The target is a histidine kinase from a Planctomycetota bacterium, possibly a single domain of it.

Target sequence: MIRVSHIIANRARPFILDATMSIAEASRFLRKHHVGGAPVTADGRLVGFCSERDIVYRLVGDGRDPDKTVVAEIMSTNVITASPGETALECEDKMREAHVRHLPILEDGEVVACISLRNVLKSELAEYKLEVDCLTDYIRGA

Starting nanobody, numbered sequentially along the chain: EVQLVESGGGVVQPGGSLRLSCVASRIISRLGSMAWYRQTPGNQRDWLATITENDRTIYADSVKGRFTVSRDNAKNTVYLQMNSLRPEDTALYYCRDLELNYWGQGTLVTVSS

Here is the predicted structure of the unmutated complex.
């Protein structure tokens, strides 16, 4: 059973937005780091999550000025999170039920990583491949 | 349907204080994320502060330290406590439900010169 701690073991600092950042700045940040969304903090604490979808629906779709709108105005605030001790399967279930593709990881109230549905599925596939390889070796060794 | 009604606006001297209230309709028993804005004639509404459903608060730099947003979920009410008021704080003040994108009608604050 793969745990979140294994998925994030070698990761650098998470890409995090500040809640008072303009959407123009936030959009450049997402582009620079090739991410579809990021956790949002204020005073070091998680306050939301801002995605490309939020920008399309709540900024562009509402005709707002990206230079005069801050992340705190359009971010999602009911953010589903996980801890390093949870399993990949539990995280997949959380993301499926909440209809989100990203999951901030909290440890002691601090965002330590952000994982994607792709990260989780890739880790599960790698685990199943190892299990199949072990079974194959066992049968041949018998 | 959510309706938002602001109140508590009025005339106050520079350096004074005022508390605005925003009452949400009782059809919804739980407030989500709420924000305060203000508007001067000929300008767009400026964001001032947000309070999330988990009571985290975020402030624009122009009001940080002078304004405080809070809420009372039992009364479906959000407050904006405004201290150390200045003439440039004169504006029409709006509350907004960030998820439903509903606005109140506004309450006027005048800081007299």
């Amino acid at each position: 059973m793969i745990r979140v701690s294994h998925i994030i073991a070698n990761r650098a600092r998470p890409f995090i937005l500040d809640a008072t950042m303009s959407i123009a700045e936030a959009s450049r940040f997402l582009r620079k780091h090739h991410v579809g969304g990021a956790p949002v903090t204020a005073d070091g604490r998680l306050v939301g999550f801002c995605s490309e979808r939020d920008i399309v629906y709540r900024l562009v779709g509402d005709g707002r000025d990206p230079d005069k709108t801050v992340v705190a105005e359009i971010m999602s605030t009911n953010v589903i999170t996980a801890s390093p001790g949870e399993t990949a399967l539990e995280c997949e279930d959380k993301m499926r039920e909440a209809h989100v593709r990203h999951l901030p990881i909290l440890e002691d109230g601090e965002v330590v990583a952000c994982i994607s549905l792709r990260n989780v599925l890739k880790s599960e596939l790698a685990e199943y491949k190892l299990e199949v390889d072990c079974l194959t070796d066992y049968i041949r060794g018998a | 349907e959510v309706q938002l009604v602001e109140s508590g606006g009025g005339v106050v001297q520079p350096g004074g204080s005022l508390r605005l209230s925003c009452v949400a309709s009782r059809i919804i028993s739980r407030l989500g994320s709420m924000a305060w804005y203000r508007q001067t004639p000929g300008n767009q509404r400026d964001w001032l502060a947000t309070i999330t459903e988990n009571d985290r608060t975020i402030y624009a730099d122009s009001v940080k330290g002078r304004f405080t947003v809070s809420r009372d979920n039992a009364k479906n009410t959000v407050y904006l406590q405004m201290n150390s008021l200045r003439p440039e704080d004169t504006a029409l003040y709006y509350c907004r439900d960030l998820e439903l994108n509903y606005w109140g009608q506004g309450t006027l604050v005048t800081v007299s010169s």

All structures and outcomes here come from a prediction model, and real binding may differ.

The first variant combines E53D in CDR2 with N101D in CDR3, and it underperforms the starting design by a wide margin in silico. In the starting design, the binder's Glu53 lies against target Asn78 and hydrogen-bonds to its backbone, while Asn101 grazes target Asp62. The shorter aspartate at 53 may fall short of its partner, and the one at 101 brings negative charge toward an acid. The variant cannot be reliably placed on the target, and either swap could be responsible.

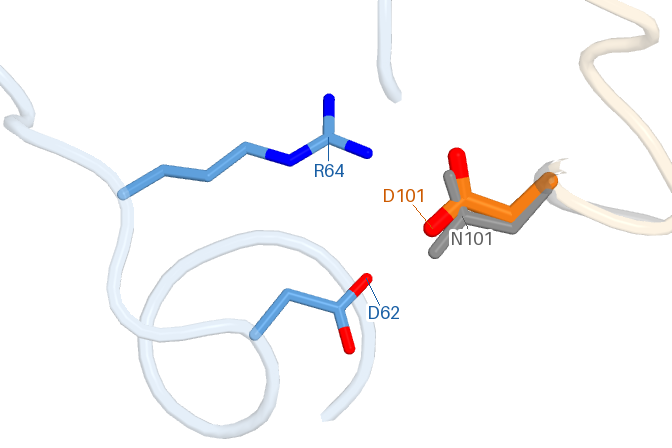
N101D laid onto the starting pose near target Asp62 and Arg64, with the old side chain in gray, the new one in orange and target residues in blue. Throughout, dashed lines are the polar contacts of just the one model drawn; the text goes by what most predictions agree on, which may be fewer bonds.

Next come T50S and R56K, both in CDR2, and the pair ranks far worse than the start. The binder's Thr50 only brushes target Ala72, and Arg56 rests on target Val47, close to the like-charged Arg45. Serine gives up a methyl group, and lysine keeps the positive charge on a slimmer side chain. These small changes do not readily explain why the model finds no convincing binding position.

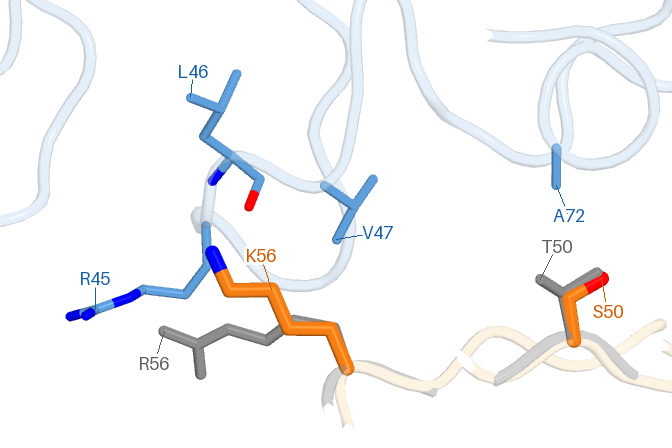
R56K and T50S laid onto the starting pose, with target Arg45, Leu46, Val47 and Ala72.

With I58P in CDR2 and L98D in CDR3, the nanobody is predicted to bind much more weakly. Its Ile58 sits on a hydrophobic patch formed by target Ala19, Ala42, Val47 and Ala72, and Leu98 lightly touches target Ala72 and Glu73. Proline could distort the backbone over that patch, while aspartate could repel Glu73. The variant has no dependable pose in which to check either idea.

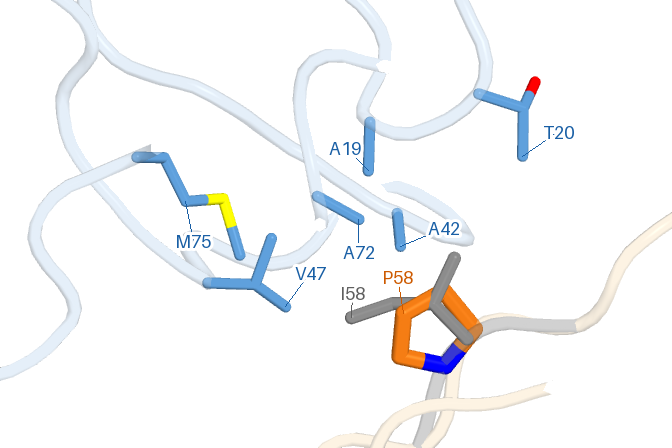
I58P laid onto the starting pose, with target Ala19, Thr20, Ala42, Val47, Ala72 and Met75.

The single CDR3 swap R96Q ranks far worse than the starting design. The binder's Arg96 lies near target Arg64, so a neutral glutamine might be expected to relieve repulsion. Instead, the placement of the whole nanobody becomes uncertain, which this contact does not explain.

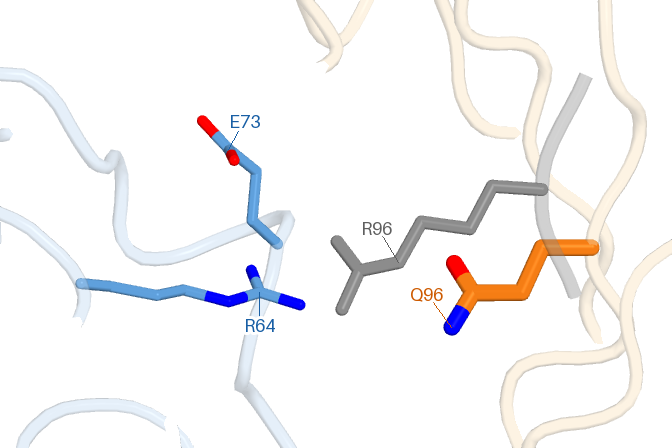
R96Q, with target Arg64 and Glu73.

A variant carrying Y59N in CDR2 and R96F in CDR3 heavily underperforms in silico. The binder's Tyr59 makes only glancing contact with target Thr20, and asparagine removes its ring. Phenylalanine at 96 puts a nonpolar ring in charged surroundings, near target Arg64. No reliable complex emerges, and the effects of the two swaps cannot be separated.

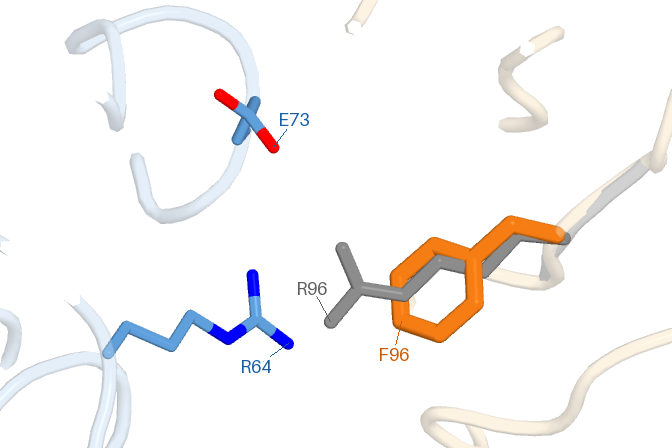
R96F laid onto the starting pose, with target Arg64 and Glu73.

Pairing S33R in CDR1 with L98I in CDR3 gives a variant predicted to bind more weakly than the start. The binder's Ser33 touches target Thr77 and hydrogen-bonds to it. Arginine keeps the touch but bonds to the backbone of target Met75 instead, and it brings its charge close to target Arg58. Ile98 still skims Glu73 but no longer Ala72, and the binder's Glu53 stops resting against Asn78. Repulsion from Arg58 is one plausible cost.

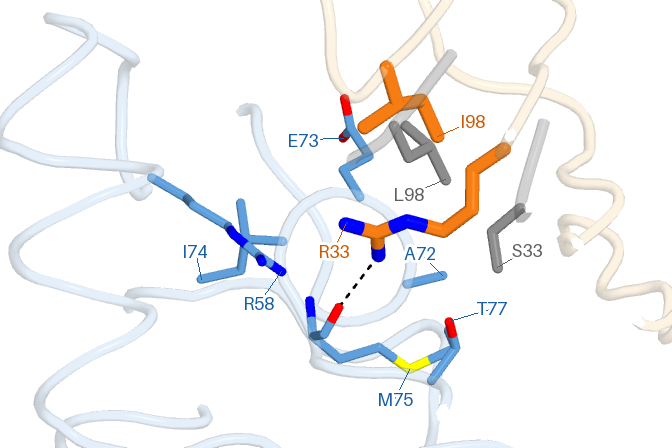
S33R and L98I, with target Arg58, Ala72, Glu73, Ile74, Met75 and Thr77.

L100R, in CDR3, outperforms the starting design in silico and becomes the best design so far. Neither leucine nor arginine makes lasting contact with the target here, so the contacts do not account for the gain. A charged side chain may simply suit this position better, or it may influence the shape of the loop.

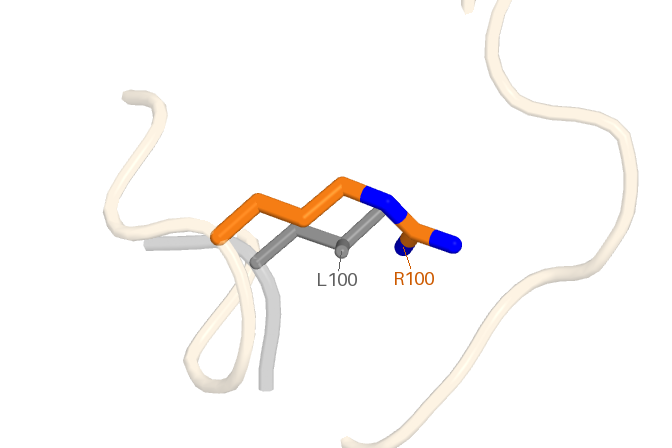
L100R, with no target residue close enough to be drawn.

Adding R56L and I58V in CDR2 yields a variant predicted to bind more tightly, and both swaps are carried forward with Arg100. Leu56 rests on target Val47 as arginine did, but offers it a fully nonpolar side chain. Just before the swap, Ile58 contacts target Ala19, Val47 and Ala72, and the smaller valine keeps these while also reaching Ala42. The binder's Thr50 gains a hydrogen bond to the backbone of Ala72. Together, the swaps seem to let CDR2 settle more snugly on the hydrophobic patch.

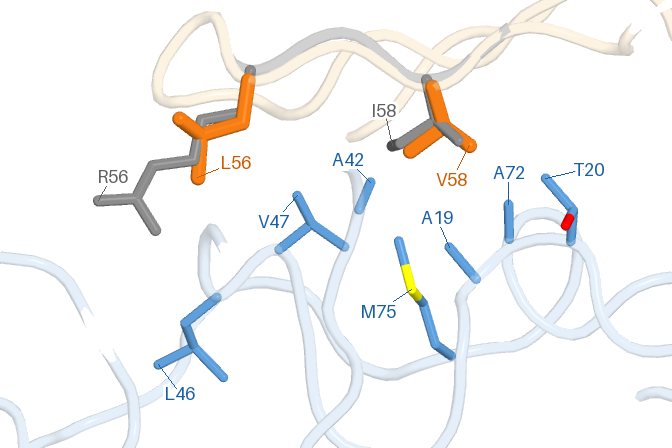
I58V and R56L, with target Ala19, Thr20, Ala42, Leu46, Val47, Ala72 and Met75.

S33T, in CDR1, ranks about level with the best design so far and is not kept. At this stage the binder's Ser33 has only its hydrogen bond to target Thr77. Threonine preserves that bond and adds some packing against the same residue, apparently too little to matter.

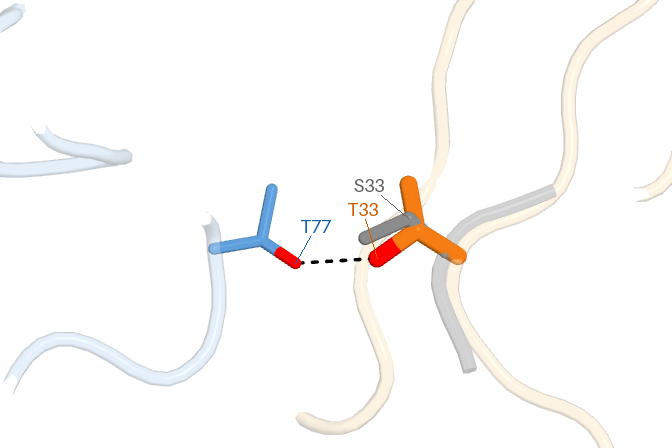
S33T, with target Thr77.

The combination of V58T in CDR2 and R96E in CDR3 ranks far worse than the best design so far. Threonine is shaped like valine but brings a hydroxyl to the target's nonpolar patch. The binder's Arg96, though still near Arg64, by now forms a salt bridge with target Glu73, and glutamate would turn that attraction into repulsion. Either change might explain why the model can no longer settle on a pose.

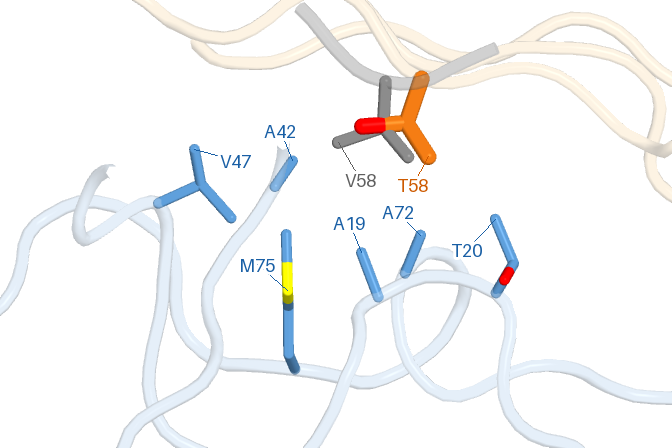
V58T, with target Ala19, Thr20, Ala42, Val47, Ala72 and Met75.

When V58F in CDR2 is joined by L98F in CDR3, predicted binding is much weaker. The binder's Val58 fits against target Ala19, Ala42, Val47 and Ala72, and Leu98 now lies against Glu73. Phenylalanine keeps both positions hydrophobic, but its ring may be too bulky for one or both. The modelled complex is too uncertain to show which.

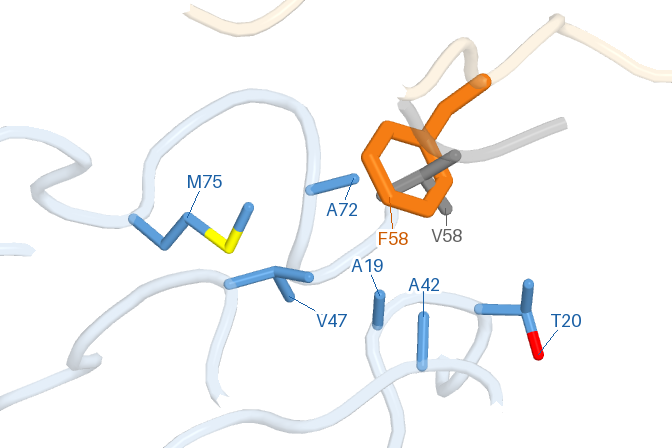
V58F, with target Ala19, Thr20, Ala42, Val47, Ala72 and Met75.

S33P in CDR1 and D55G in CDR2 together outperform the best design so far in silico, and both are kept. Pro33 trades serine's hydrogen bond to target Thr77 for close packing against it, so that bond appears dispensable. Binder position 55 has no stable target contact before or after. Proline may stiffen CDR1 and glycine may ease a turn in CDR2, but neither swap can be credited alone.

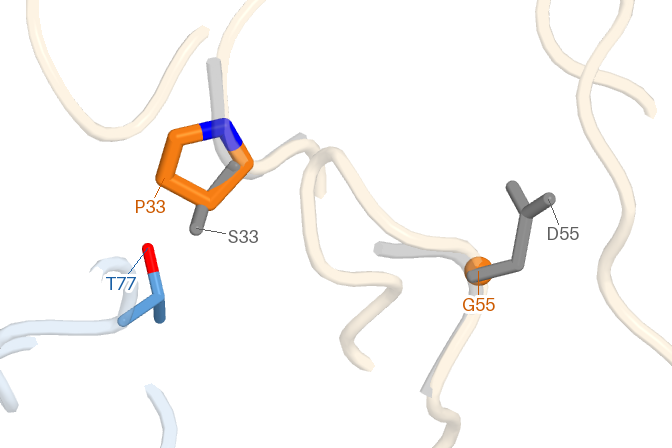
S33P and D55G, with target Thr77.

The CDR2 swap T50F ranks far worse than the best design so far. The binder's Thr50 hydrogen-bonds to the backbone of target Ala72, which phenylalanine's side chain cannot do. The ring presses against target Val47, Ala72 and Met75, and the nanobody shifts. Its Thr52 moves from Thr77 to Val47, Glu53 loses the hydrogen bond and packing it now has with Thr77, Leu56 meets Arg45, and Arg96 approaches target Arg58. The new hydrophobic contacts seem poor compensation for a displaced interface.

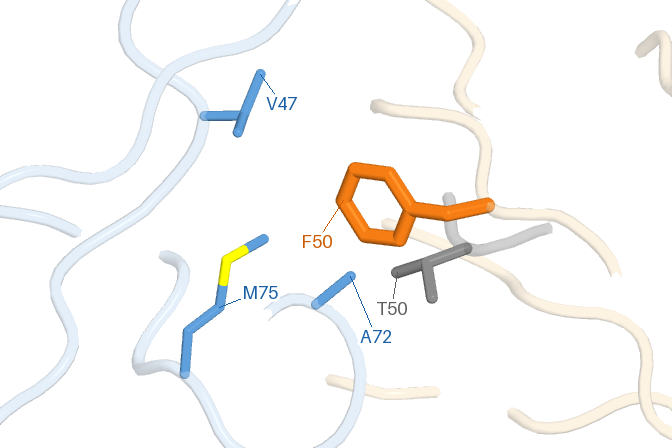
T50F, with target Val47, Ala72 and Met75.

A variant with T50I and E53D, both in CDR2, is predicted to bind more weakly. Ile50 lies against target Ala72 and Glu73 but lacks threonine's hydrogen bond, and the binder's framework residue Trp47 loses contact with Ala72. Asp53 still hydrogen-bonds to target Thr77, without the packing that the longer glutamate provides. Both swaps may contribute, and the result fits a preference for a small polar side chain at 50.

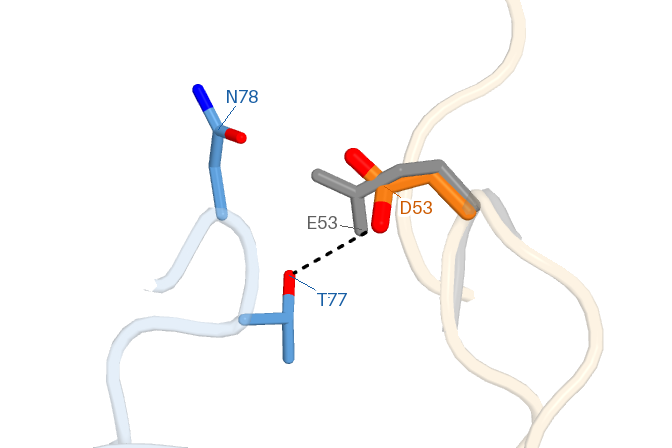
E53D, with target Thr77 and Asn78.

R96S and N101Q, both in CDR3, leave the ranking essentially unchanged and are not adopted. Ser96 has no lasting target contact, so it gives up the salt bridge with Glu73 along with the unfavorable closeness to Arg64. Gln101 grazes target Arg64 as well as Asp62. The lost attraction and lost repulsion may roughly cancel. Arginine at 96 is therefore not indispensable in this setting, despite the large drop with glutamine in the starting design.

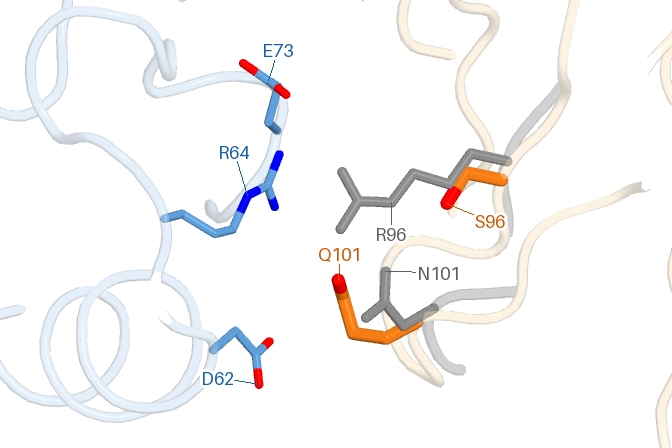
R96S and N101Q, with target Asp62, Arg64 and Glu73.

Tried alone, the CDR3 swap N101D performs about as well in silico as the best design so far, which stays in place. Where asparagine skims target Asp62, aspartate sets a like charge beside it, and the binder's Arg96 loses its salt bridge with Glu73. Neither change has an evident cost. This casts some suspicion on E53D in the first variant, although the surrounding sequence has changed since then.

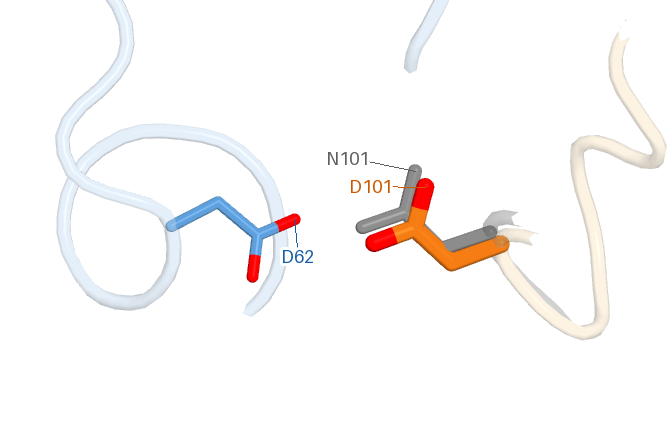
N101D, with target Asp62.

With E53G and L56F in CDR2, the variant underperforms in silico. Glycine removes the side chain that rests on target Thr77 and hydrogen-bonds to it. Phe56 covers target Arg45 as well as Val47, but the binder's Val58 loses contact with Val47, and the salt bridge from Arg96 to Glu73 disappears. Both the missing glutamate and crowding by the larger ring could contribute.

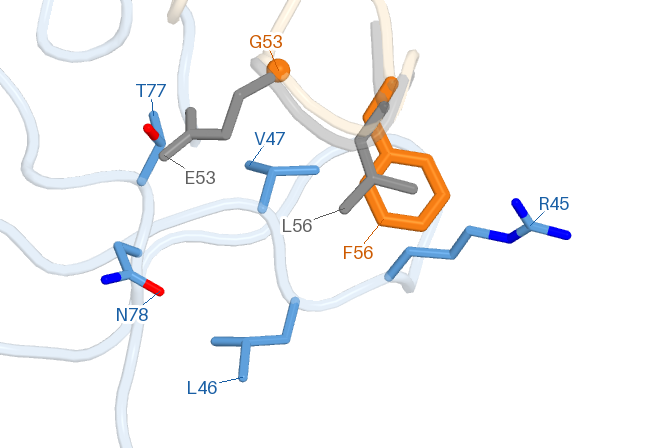
L56F and E53G, with target Arg45, Leu46, Val47, Thr77 and Asn78.

The best design overall carries S33P, D55G, R56L, I58V and L100R. It ranks far better than the start, and its interface is predicted with confidence.

Final nanobody: EVQLVESGGGVVQPGGSLRLSCVASRIISRLGPMAWYRQTPGNQRDWLATITENGLTVYADSVKGRFTVSRDNAKNTVYLQMNSLRPEDTALYYCRDLERNYWGQGTLVTVSS

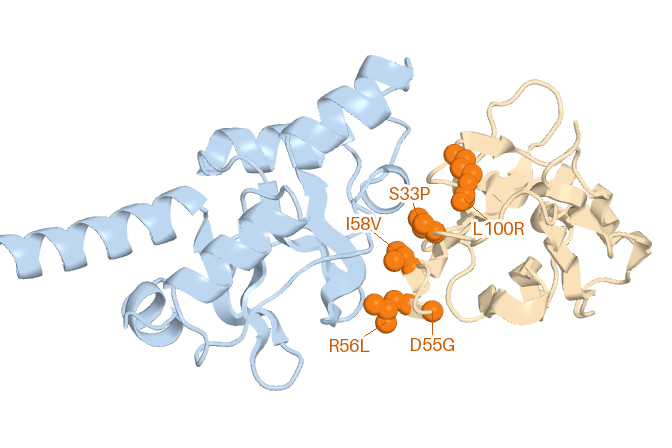
The final complex, with the target in pale blue, the binder in pale orange and the side chains that differ from the start as orange spheres.

Against this target, the predictions favor modest aliphatic side chains over the hydrophobic patch: binder Val58 on Ala19, Ala42, Val47 and Ala72, with Leu56 also on Val47. Beside them, they favor threonine at 50, small enough to fit and able to hydrogen-bond to the Ala72 backbone. Target Thr77 is well served by compact Pro33 and Thr52, together with a glutamate at 53 that both touches it and bonds to it.

The binder's framework also carries the modelled interface, though its contacts were never varied. Trp47 covers target Thr20, Val70, Ala72 and Glu73, Tyr37 hydrogen-bonds to Glu73, and Lys64 pairs with Asp43. From CDR3, Leu98 and Arg96 also meet Glu73, although the Arg96 salt bridge can be lost without a clear penalty. Away from the contacts, the predictions favor Arg100 and, in company with Pro33, Gly55.

The clearest swap to avoid is phenylalanine at 50, and glutamine at 96 fares very poorly in the starting design. On evidence from paired swaps only, the predictions also disfavor arginine at 33, shortening Glu53, proline or threonine at 58, aromatic rings at 56, 58 or 98, and acids at 96 or 98 near target Glu73.